The target was a CUB domain, a compact β-sandwich, from human CUB and sushi domain-containing protein 1. Its binding site spanned several strands and their flanking loops, with a hydrophobic patch among charged and polar side chains.

Target sequence: CPANEVRTGSSGVILSPGYPGNYFNSQTCSWSIKVEPNYNITIFVDTFQSEKQFDALEVFDGSSGQSPLLVVLSGNHTEQSNFTSRSNQLYLRWSTDHATSKKGFKIRYAAP

Starting antibody Fv: VH: EVTLKESGPALVKPTQTLTLTCTFSGFSLSKKVFQAGWIRQPPGKALEWLANIRHDDAKFYNPSLKNRLTISKDTSKNQVVLTMTNMDPVDTATYYCARVTVQGIDVWGQGTMVTVSS VL: DIQMTQSPSSLSASVGDRVTITCLASEDIYNRLAWYQQKPGKAPKLLIYAADKLESGVPSRFSGSGSGTDYTLTISSLQPEDFATYYCQQTVSNEWTFGGGTKVEIK

Predicted starting complex, target first:
Amino acid sequence: CPANEVRTGSSGVILSPGYPGNYFNSQTCSWSIKVEPNYNITIFVDTFQSEKQFDALEVFDGSSGQSPLLVVLSGNHTEQSNFTSRSNQLYLRWSTDHATSKKGFKIRYAAP
Amino acid sequence: EVTLKESGPALVKPTQTLTLTCTFSGFSLSKKVFQAGWIRQPPGKALEWLANIRHDDAKFYNPSLKNRLTISKDTSKNQVVLTMTNMDPVDTATYYCARVTVQGIDVWGQGTMVTVSS
Amino acid sequence: DIQMTQSPSSLSASVGDRVTITCLASEDIYNRLAWYQQKPGKAPKLLIYAADKLESGVPSRFSGSGSGTDYTLTISSLQPEDFATYYCQQTVSNEWTFGGGTKVEIK
């Protein structure tokens, strides 16, 4: 489970720990994405399934959990969706409680 | 069904400190990802955002009022608390508690009227 | 901070009219805007989020549009229960701001 894993490429894939298997309980994982200045970052949600309200992926538009939230993903997201930052950085935080795991997530990101 | 109930004094004297409590029903604050906040509305006037608190204890305040505001939570009591110091008659308003999401406010309390007068 | 200018401040309309309310942000808010309806003596109610998405249970006569700094709430055919005050709100920053409100009254 990464603790602030830094991603500096213009695209990539982030997976919940254990993917494509179920994610693990009692984890807090985080990633930072930083792209070239003057570019935004778009998140594409390929798969997301978690225990709603307890297990969530928080995506912050900026460099830390003090930045504004872009989106909070929790529960089932079966609809293809995307979210675009206004800055060149994202901070992602995945938190799971002590019980009930599901398929977790596969998200992609890209800068223009 | 999620409901929010504000409690606190209806009348406060100038310079006193106001403490308002918001109690959540139908939604447990314990171990959940959530955000809560407070909004006020003077009689006949527009809504004014005061403060938000997030499940990880991050706190955000209206910059014009931040020296007077403190927001806190007690998840064991399912409560969010707002404290506002040095009350003035211009602070007379209905105070609303809210459940906050990235997209806005999806649940509002009924509001509690607070009058500030000598 | 991000300032929200709402217009008009009030309007009069008849049942069946098409009503348009405008919200102007002081900077780009990237469609991160909510609309609320408030009836007298009641708490506000969320109508539209993310500029153009209807909250569950909101009638389809309500719609949102816009981008950048300019946003619009439209009621396609005004009903008796739609006479209320409407507020916009930006949700892009951690320091939220509301528009000044638009009161929609019976003509």

All structures and effects on binding described here were computed, not measured. Numbering is sequential along each chain rather than by an antibody scheme, and antibody residues are marked VH or VL.

In the starting model, CDR-H1 met target Gln53 and Phe54, CDR-H2 faced target Glu58, Phe60 and Arg93, and CDR-H3 rested on target Leu69 and Val71. The VL loops reached target Asp61, Pro68 and Arg86.

## Design 1: VH 54, VL 92 and 94

VH Arg54Ile with VL Val92Ala/Asn94Ile was predicted to bind far worse than the start. VH Arg54 had lain against target Phe60 and hydrogen-bonded to the backbone of target Gly65. VL Val92 had touched target Arg86, while VL Asn94 had bonded to the backbone of target Gln66. The replacement side chains could form no hydrogen bonds, but without a reliable pose or separate tests, none could be singled out.

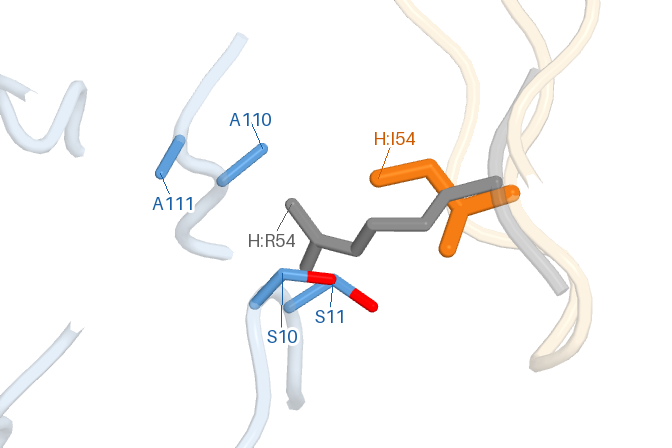
VH Arg54Ile, with the old binder laid onto the new pose, showing the old side chain in gray, the new in orange, and target Ser10, Ser11, Ala110 and Ala111 in blue. In every panel, a dashed line is a polar contact in that particular model; some don't hold up in repeat predictions, and the text doesn't count them.

## Design 2: VL 93

VL Ser93Thr also made predicted binding far worse. The serine had only grazed target Pro68, yet with threonine the antibody could not be placed confidently. So slight a contact did not explain the loss.

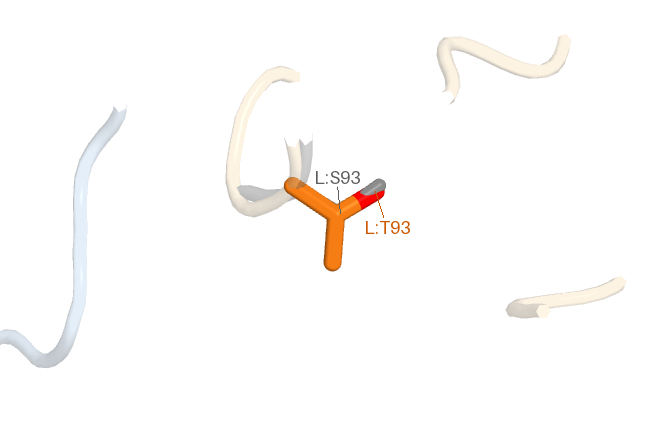
VL Ser93Thr, with the old binder laid onto the new pose and no target residue close enough to draw.

## Design 3: VL 32

With VL Arg32Ala, the antibody was predicted to bind far worse. The arginine had formed a salt bridge with target Asp61 and a hydrogen bond to the backbone of target Thr84. No dependable pose remained, plausibly because these interactions were removed with nothing to compensate.

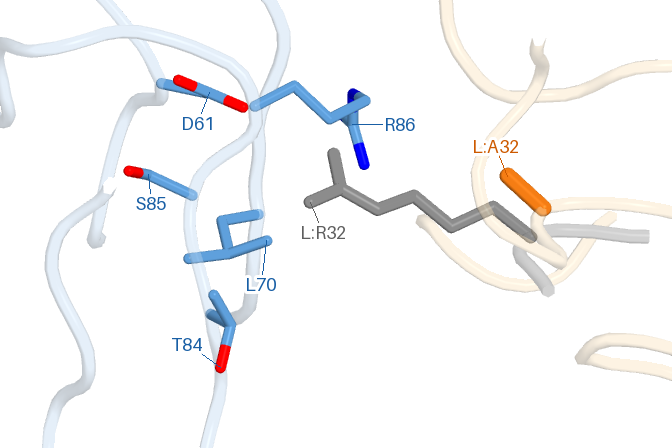
VL Arg32Ala beside target Asp61, Leu70, Thr84 and Arg86.

## Design 4: VL 30

VL Tyr30Phe was predicted to bind slightly better and became the best design so far. Both rings lay against target Arg86, whose flat guanidinium group and long aliphatic stem suit aromatic partners. The hydroxyl appeared dispensable, although the unchanged contact did not explain the gain.

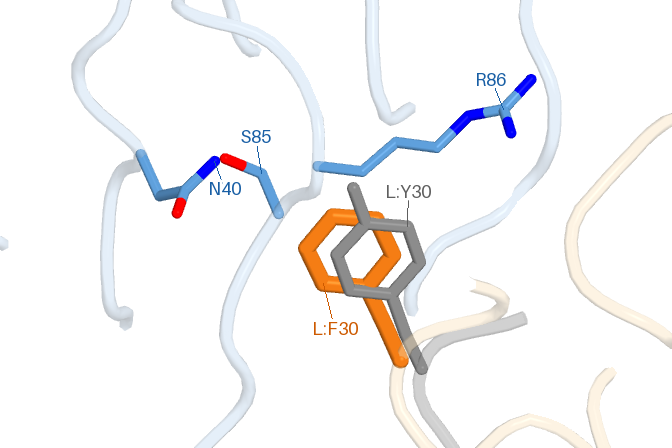
VL Tyr30Phe beside target Asn40, Ser85 and Arg86.

## Design 5: VL 32

Adding VL Arg32Leu gave far worse predicted binding than the best design so far, with no trustworthy pose. Leucine retained some bulk but could not reproduce the polar links to target Asp61 and Thr84, suggesting that bulk alone was a poor replacement.

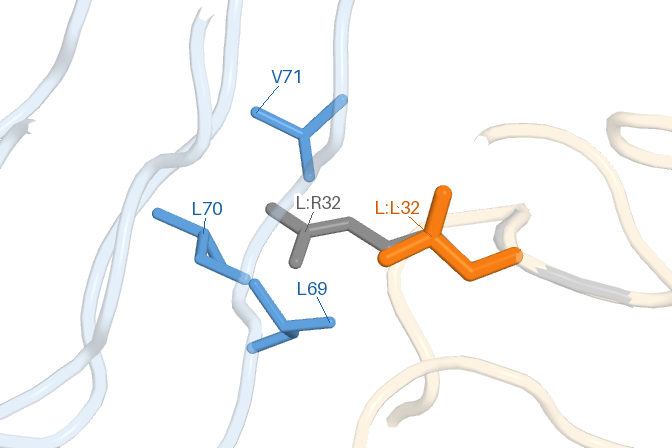
VL Arg32Leu near target Leu69, Leu70 and Val71, with the old binder laid onto the new pose.

## Design 6: VH 102

VH Val102Trp was predicted to bind worse. Valine had fitted against target Leu69 and Val71, whereas tryptophan spread over target Leu70, Val71, Val72 and Phe83. Meanwhile VH Lys32 lost its hold on target Gln53 and Phe54, and VH Lys31 took over the glutamine. The large ring may have gained its contacts at the expense of the fit elsewhere.

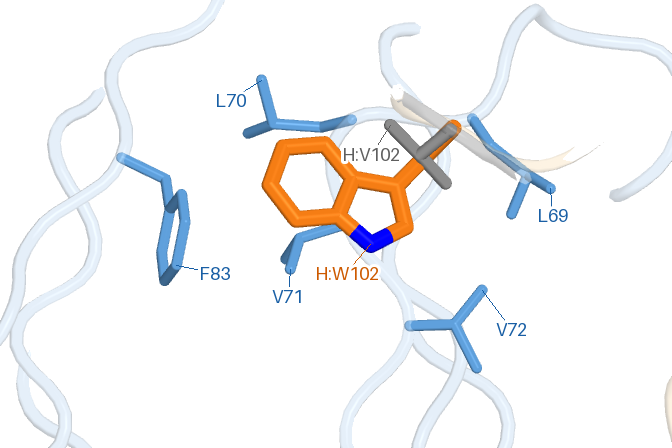
VH Val102Trp among target Leu69, Leu70, Val71, Val72 and Phe83.

## Design 7: VL 27

Predicted binding was slightly worse with VL Glu27Asp. Either acid formed a salt bridge with target Arg86. Aspartate is one methylene shorter and may have reached it less comfortably.

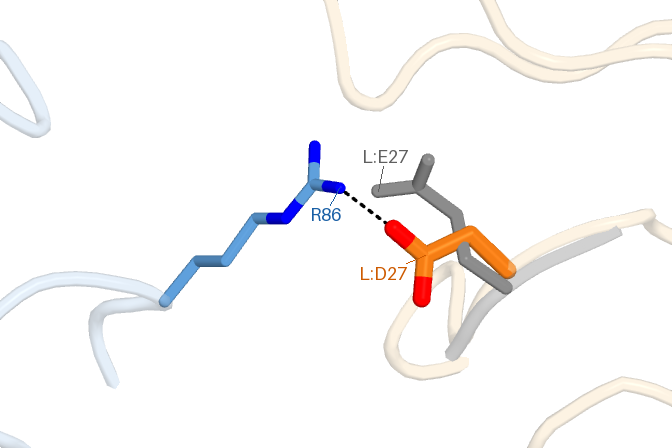
VL Glu27Asp beside target Arg86.

## Design 8: VH 60

VH Phe60Gln was predicted to bind far worse. The ring had merely brushed target Gln66, which did not account for the loss of a confident pose. It may instead have supported the antibody's own loops.

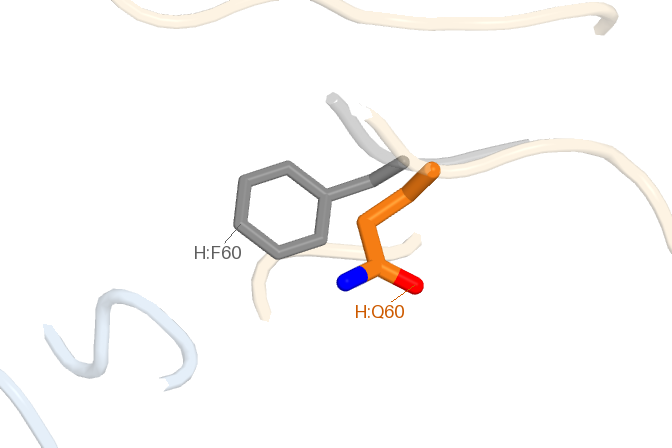
VH Phe60Gln, with the old binder laid onto the new pose and no target residue within drawing range.

## Design 9: VH 30 and 101, VL 32

VH Ser30Ala/Thr101Leu with VL Arg32Gly left predicted binding about the same and was not carried forward. VH Ala30 lost a faint contact with target Phe54, VH Leu101 gained one with target Gln53, and VL Gly32 gave up the links to target Asp61 and Thr84. Among other rearrangements, VH Arg54 picked up target Ser67 and Leu69. VL Arg32 was thus replaceable in this combination, though what compensated was unclear.

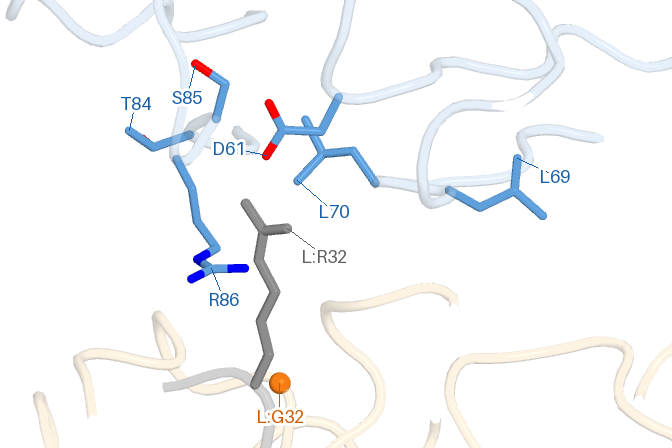
VL Arg32Gly beside target Asp61, Leu70, Thr84 and Arg86.

## Design 10: VH 54

For VH Arg54His, the prediction was far worse binding, with no reliable placement. Arginine had sat near the like charge of target Arg93, but it also covered target Phe60 and bonded to the backbone of target Gly65. Histidine probably lacked the reach to do both, outweighing any relief from repulsion.

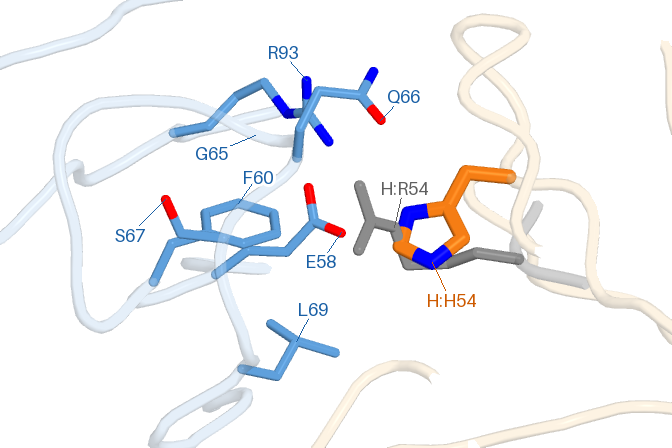
VH Arg54His among target Glu58, Phe60, Gly65 and Arg93.

## Design 11: VL 30

VL Phe30Glu probably made predicted binding worse. Glutamate stayed against target Arg86 and added a salt bridge, while VL Asp28 and VL Arg32 also gained contacts with that arginine. Charged groups must shed water to pair, so the new bridge may have been worth less than the ring it replaced.

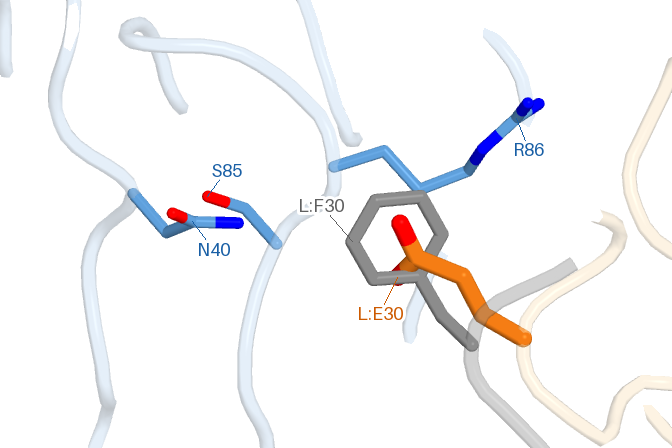
VL Phe30Glu beside target Asn40, Ser85 and Arg86.

## Design 12: VH 55

The VH His55Arg design was predicted to bind worse. Histidine had hydrogen-bonded to target Glu58, but arginine did not pair with that acid and only skimmed target Phe54. VH Val33 also left target Ala56. A long, positive side chain may have been awkward in a region that also held target Arg93.

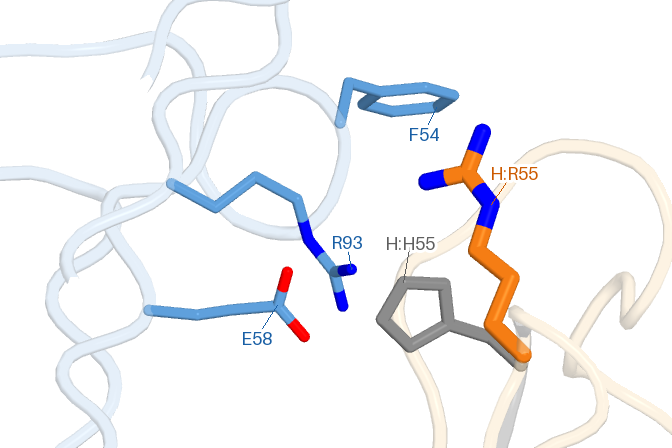
VH His55Arg beside target Phe54, Glu58 and Arg93.

## Design 13: VH 30 and 55, VL 32

Together, VH Ser30Ala/His55Trp and VL Arg32Gln were predicted to bind slightly worse. VH Ala30 lost its light touch on target Phe54, while VH Trp55 kept the hydrogen bond to target Glu58 and added packing. VL Gln32 traded target Asp61 and Thr84 for a hydrogen bond to target Arg86. CDR-H1 also rearranged around target Gln53, and the individual effects could not be separated.

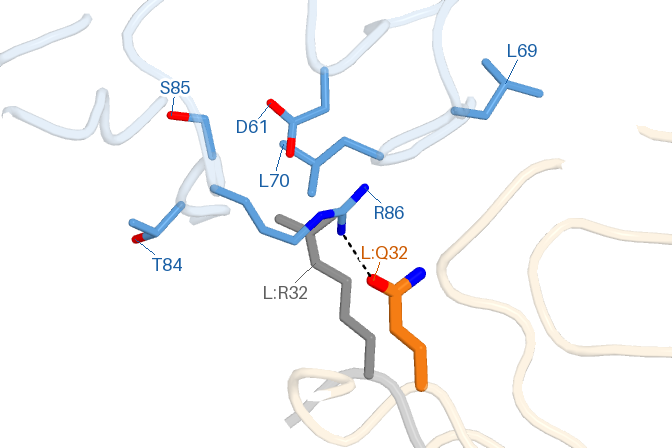
VL Arg32Gln beside target Asp61, Leu70, Thr84 and Arg86.

## Design 14: VH 31, 33 and 55

VH Lys31Ile/Val33Leu/His55Glu was predicted to bind better, and all three substitutions joined VL Phe30 in the best design so far. VH Ile31 settled against target Gln53, which lysine had only grazed. VH Leu33 reached target Val72, giving up valine's contact with target Ala56 and its backbone bond to target Gln53. VH Lys32 moved from target Gln53 and Phe54 to target Ala56. VH Glu55 made no lasting contact, so the bond to target Glu58 appeared expendable here. No single substitution could take the credit.

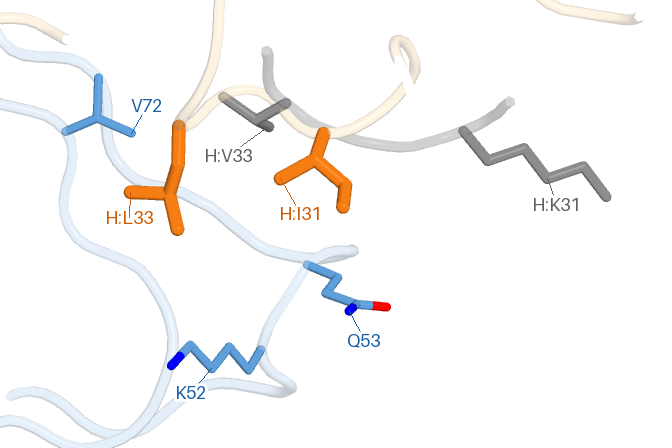
VH Lys31Ile/Val33Leu near target Lys52, Gln53 and Val72, with the old binder laid onto the new pose.

## Design 15: VH 31 and 102, VL 30

VH Ile31Lys/Val102Pro with VL Phe30Tyr was predicted to bind far worse, in a different pose. VH Lys31 paired with target Asp97 instead of touching target Gln53, and VH Pro102 met target Val72 instead of Leu69. VL Tyr30 hydrogen-bonded to target Asp61 and Arg86. Proline may have reshaped CDR-H3, but its effect was entangled with the two reversions.

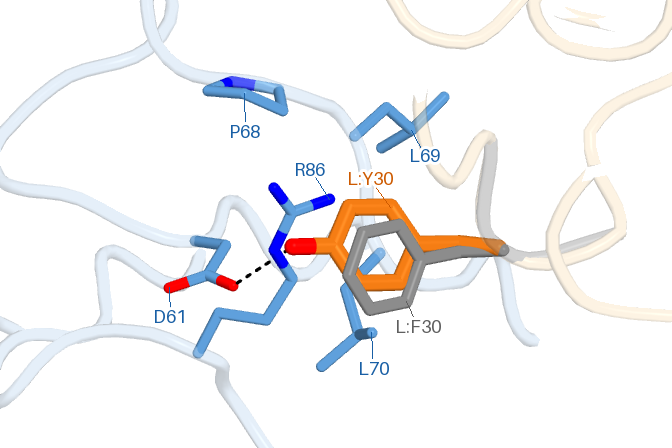
VL Phe30Tyr near target Asp61, Leu70 and Arg86, with the old binder laid onto the new pose.

## Design 16: VH 31

VH Ile31Ser gave slightly better predicted binding and was carried forward. Serine stayed against target Gln53 and added a hydrogen bond. VH Lys32 gained bonds to the backbone of target Gln53 and Phe54, while VH Leu33 moved from target Val72 to Lys52. A small polar residue seemed to let the two loops fit more closely.

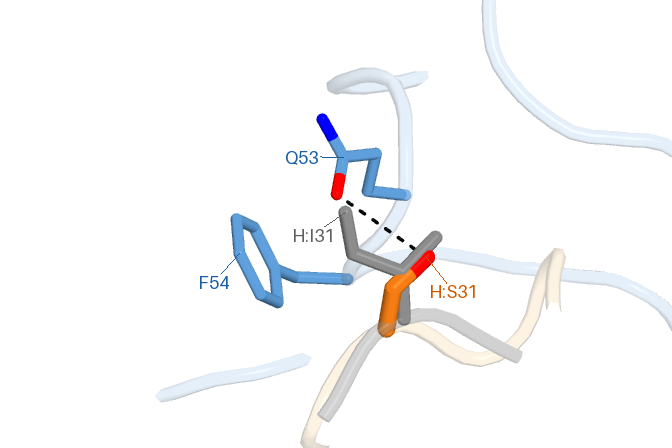
VH Ile31Ser beside target Gln53 and Phe54.

## Design 17: VH 31, VL 27 and 92

Combining VH Ser31Thr with VL Glu27Gln/Val92Tyr made predicted binding worse and shifted the pose. VL Tyr92 left target Arg86 for extensive contacts with target Asp61, Pro68, Leu69 and Leu70. However, VL Gln27 lost the salt bridge to target Arg86, and VH Thr31 and VH Lys32 both let go of target Gln53. The local gain apparently did not repay these losses.

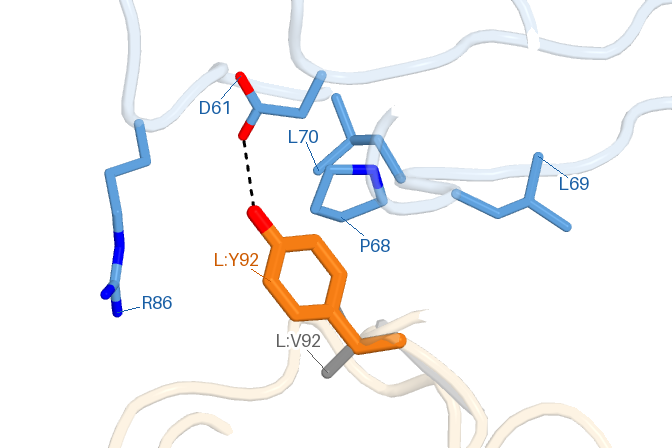
VL Val92Tyr near target Asp61, Pro68, Leu69, Leu70 and Arg86, with the old binder laid onto the new pose.

## Design 18: VL 32

VL Arg32Phe was predicted to bind worse. The ring found target Leu70 but gave up the polar links to target Asp61 and Thr84, and VH Val102 lost target Val71. Hydrophobic contact seemed to offer only partial compensation.

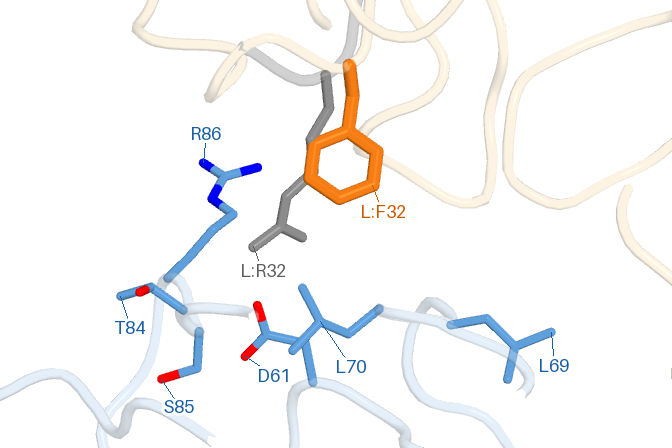
VL Arg32Phe beside target Asp61, Leu70, Thr84 and Arg86.

## Design 19: VH 60

With VH Phe60Tyr, predicted binding was worse. Phenylalanine had lightly touched target Gln66, and tyrosine brushed target Gly65 as well. Farther away, VH Lys32 lost its bond to target Phe54 and VH Leu33 left target Ser74. The hydroxyl may have nudged the antibody's seating, but the local contacts gave no clear reason.

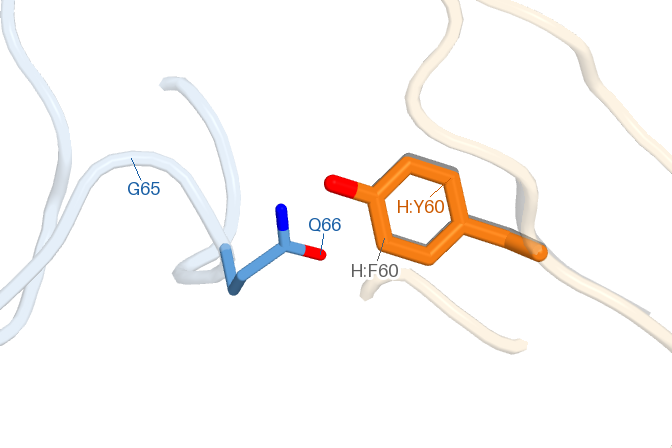
VH Phe60Tyr beside target Gly65 and Gln66.

## The resulting antibody

Design 16 was the best overall. It carried VH Lys31Ser/Val33Leu/His55Glu and VL Tyr30Phe, and was predicted to bind far better than the start.

Final sequence: VH: EVTLKESGPALVKPTQTLTLTCTFSGFSLSSKLFQAGWIRQPPGKALEWLANIREDDAKFYNPSLKNRLTISKDTSKNQVVLTMTNMDPVDTATYYCARVTVQGIDVWGQGTMVTVSS VL: DIQMTQSPSSLSASVGDRVTITCLASEDIFNRLAWYQQKPGKAPKLLIYAADKLESGVPSRFSGSGSGTDYTLTISSLQPEDFATYYCQQTVSNEWTFGGGTKVEIK

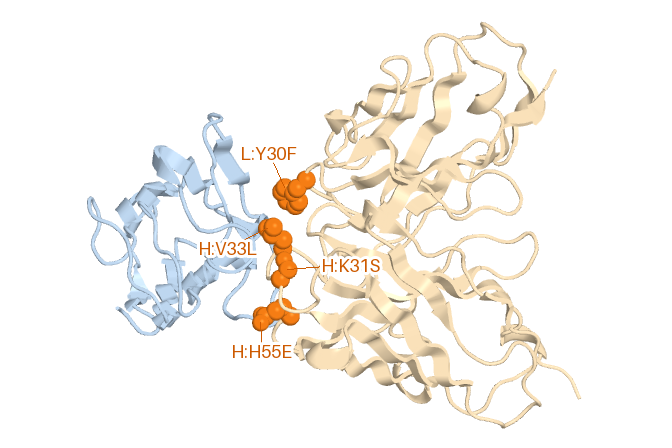
The whole final complex, with the target in pale blue, the antibody in pale orange and side chains that differ from the start as orange spheres.

## What the predictions favored

At the target loop from Lys52 to Phe54, the predictions favored a closely fitted CDR-H1, with a small polar serine at VH 31, hydrogen bonds from VH Lys32 to the target backbone, and packing by VH Leu33. That leucine arrived in a group with VH Glu55, so neither had a demonstrated benefit alone. In CDR-H2, the long VH Arg54 was preferred across target Phe60 and Gly65, while VH Asp56, never varied, paired with target Arg93. Target Leu69 and Val71 suited a compact hydrophobic valine at VH 102 better than tryptophan.

Around target Arg86, the favored arrangement was a long acid at VL 27, a plain aromatic ring at VL 30 and the original valine at VL 92. VL Asn94 held target Gln66 and Pro68. Facing target Asp61 and Thr84, VL Arg32 outperformed every single substitution tried, although some combinations lost it at little or no predicted cost.

The predictions argued against shortening VH Arg54, placing arginine at VH 55, or accepting a bulky residue's new contacts when they displaced CDR-H1. They also favored leaving VH Phe60 and VL Ser93 alone: both scarcely met the target, yet even conservative substitutions there weakened predicted binding.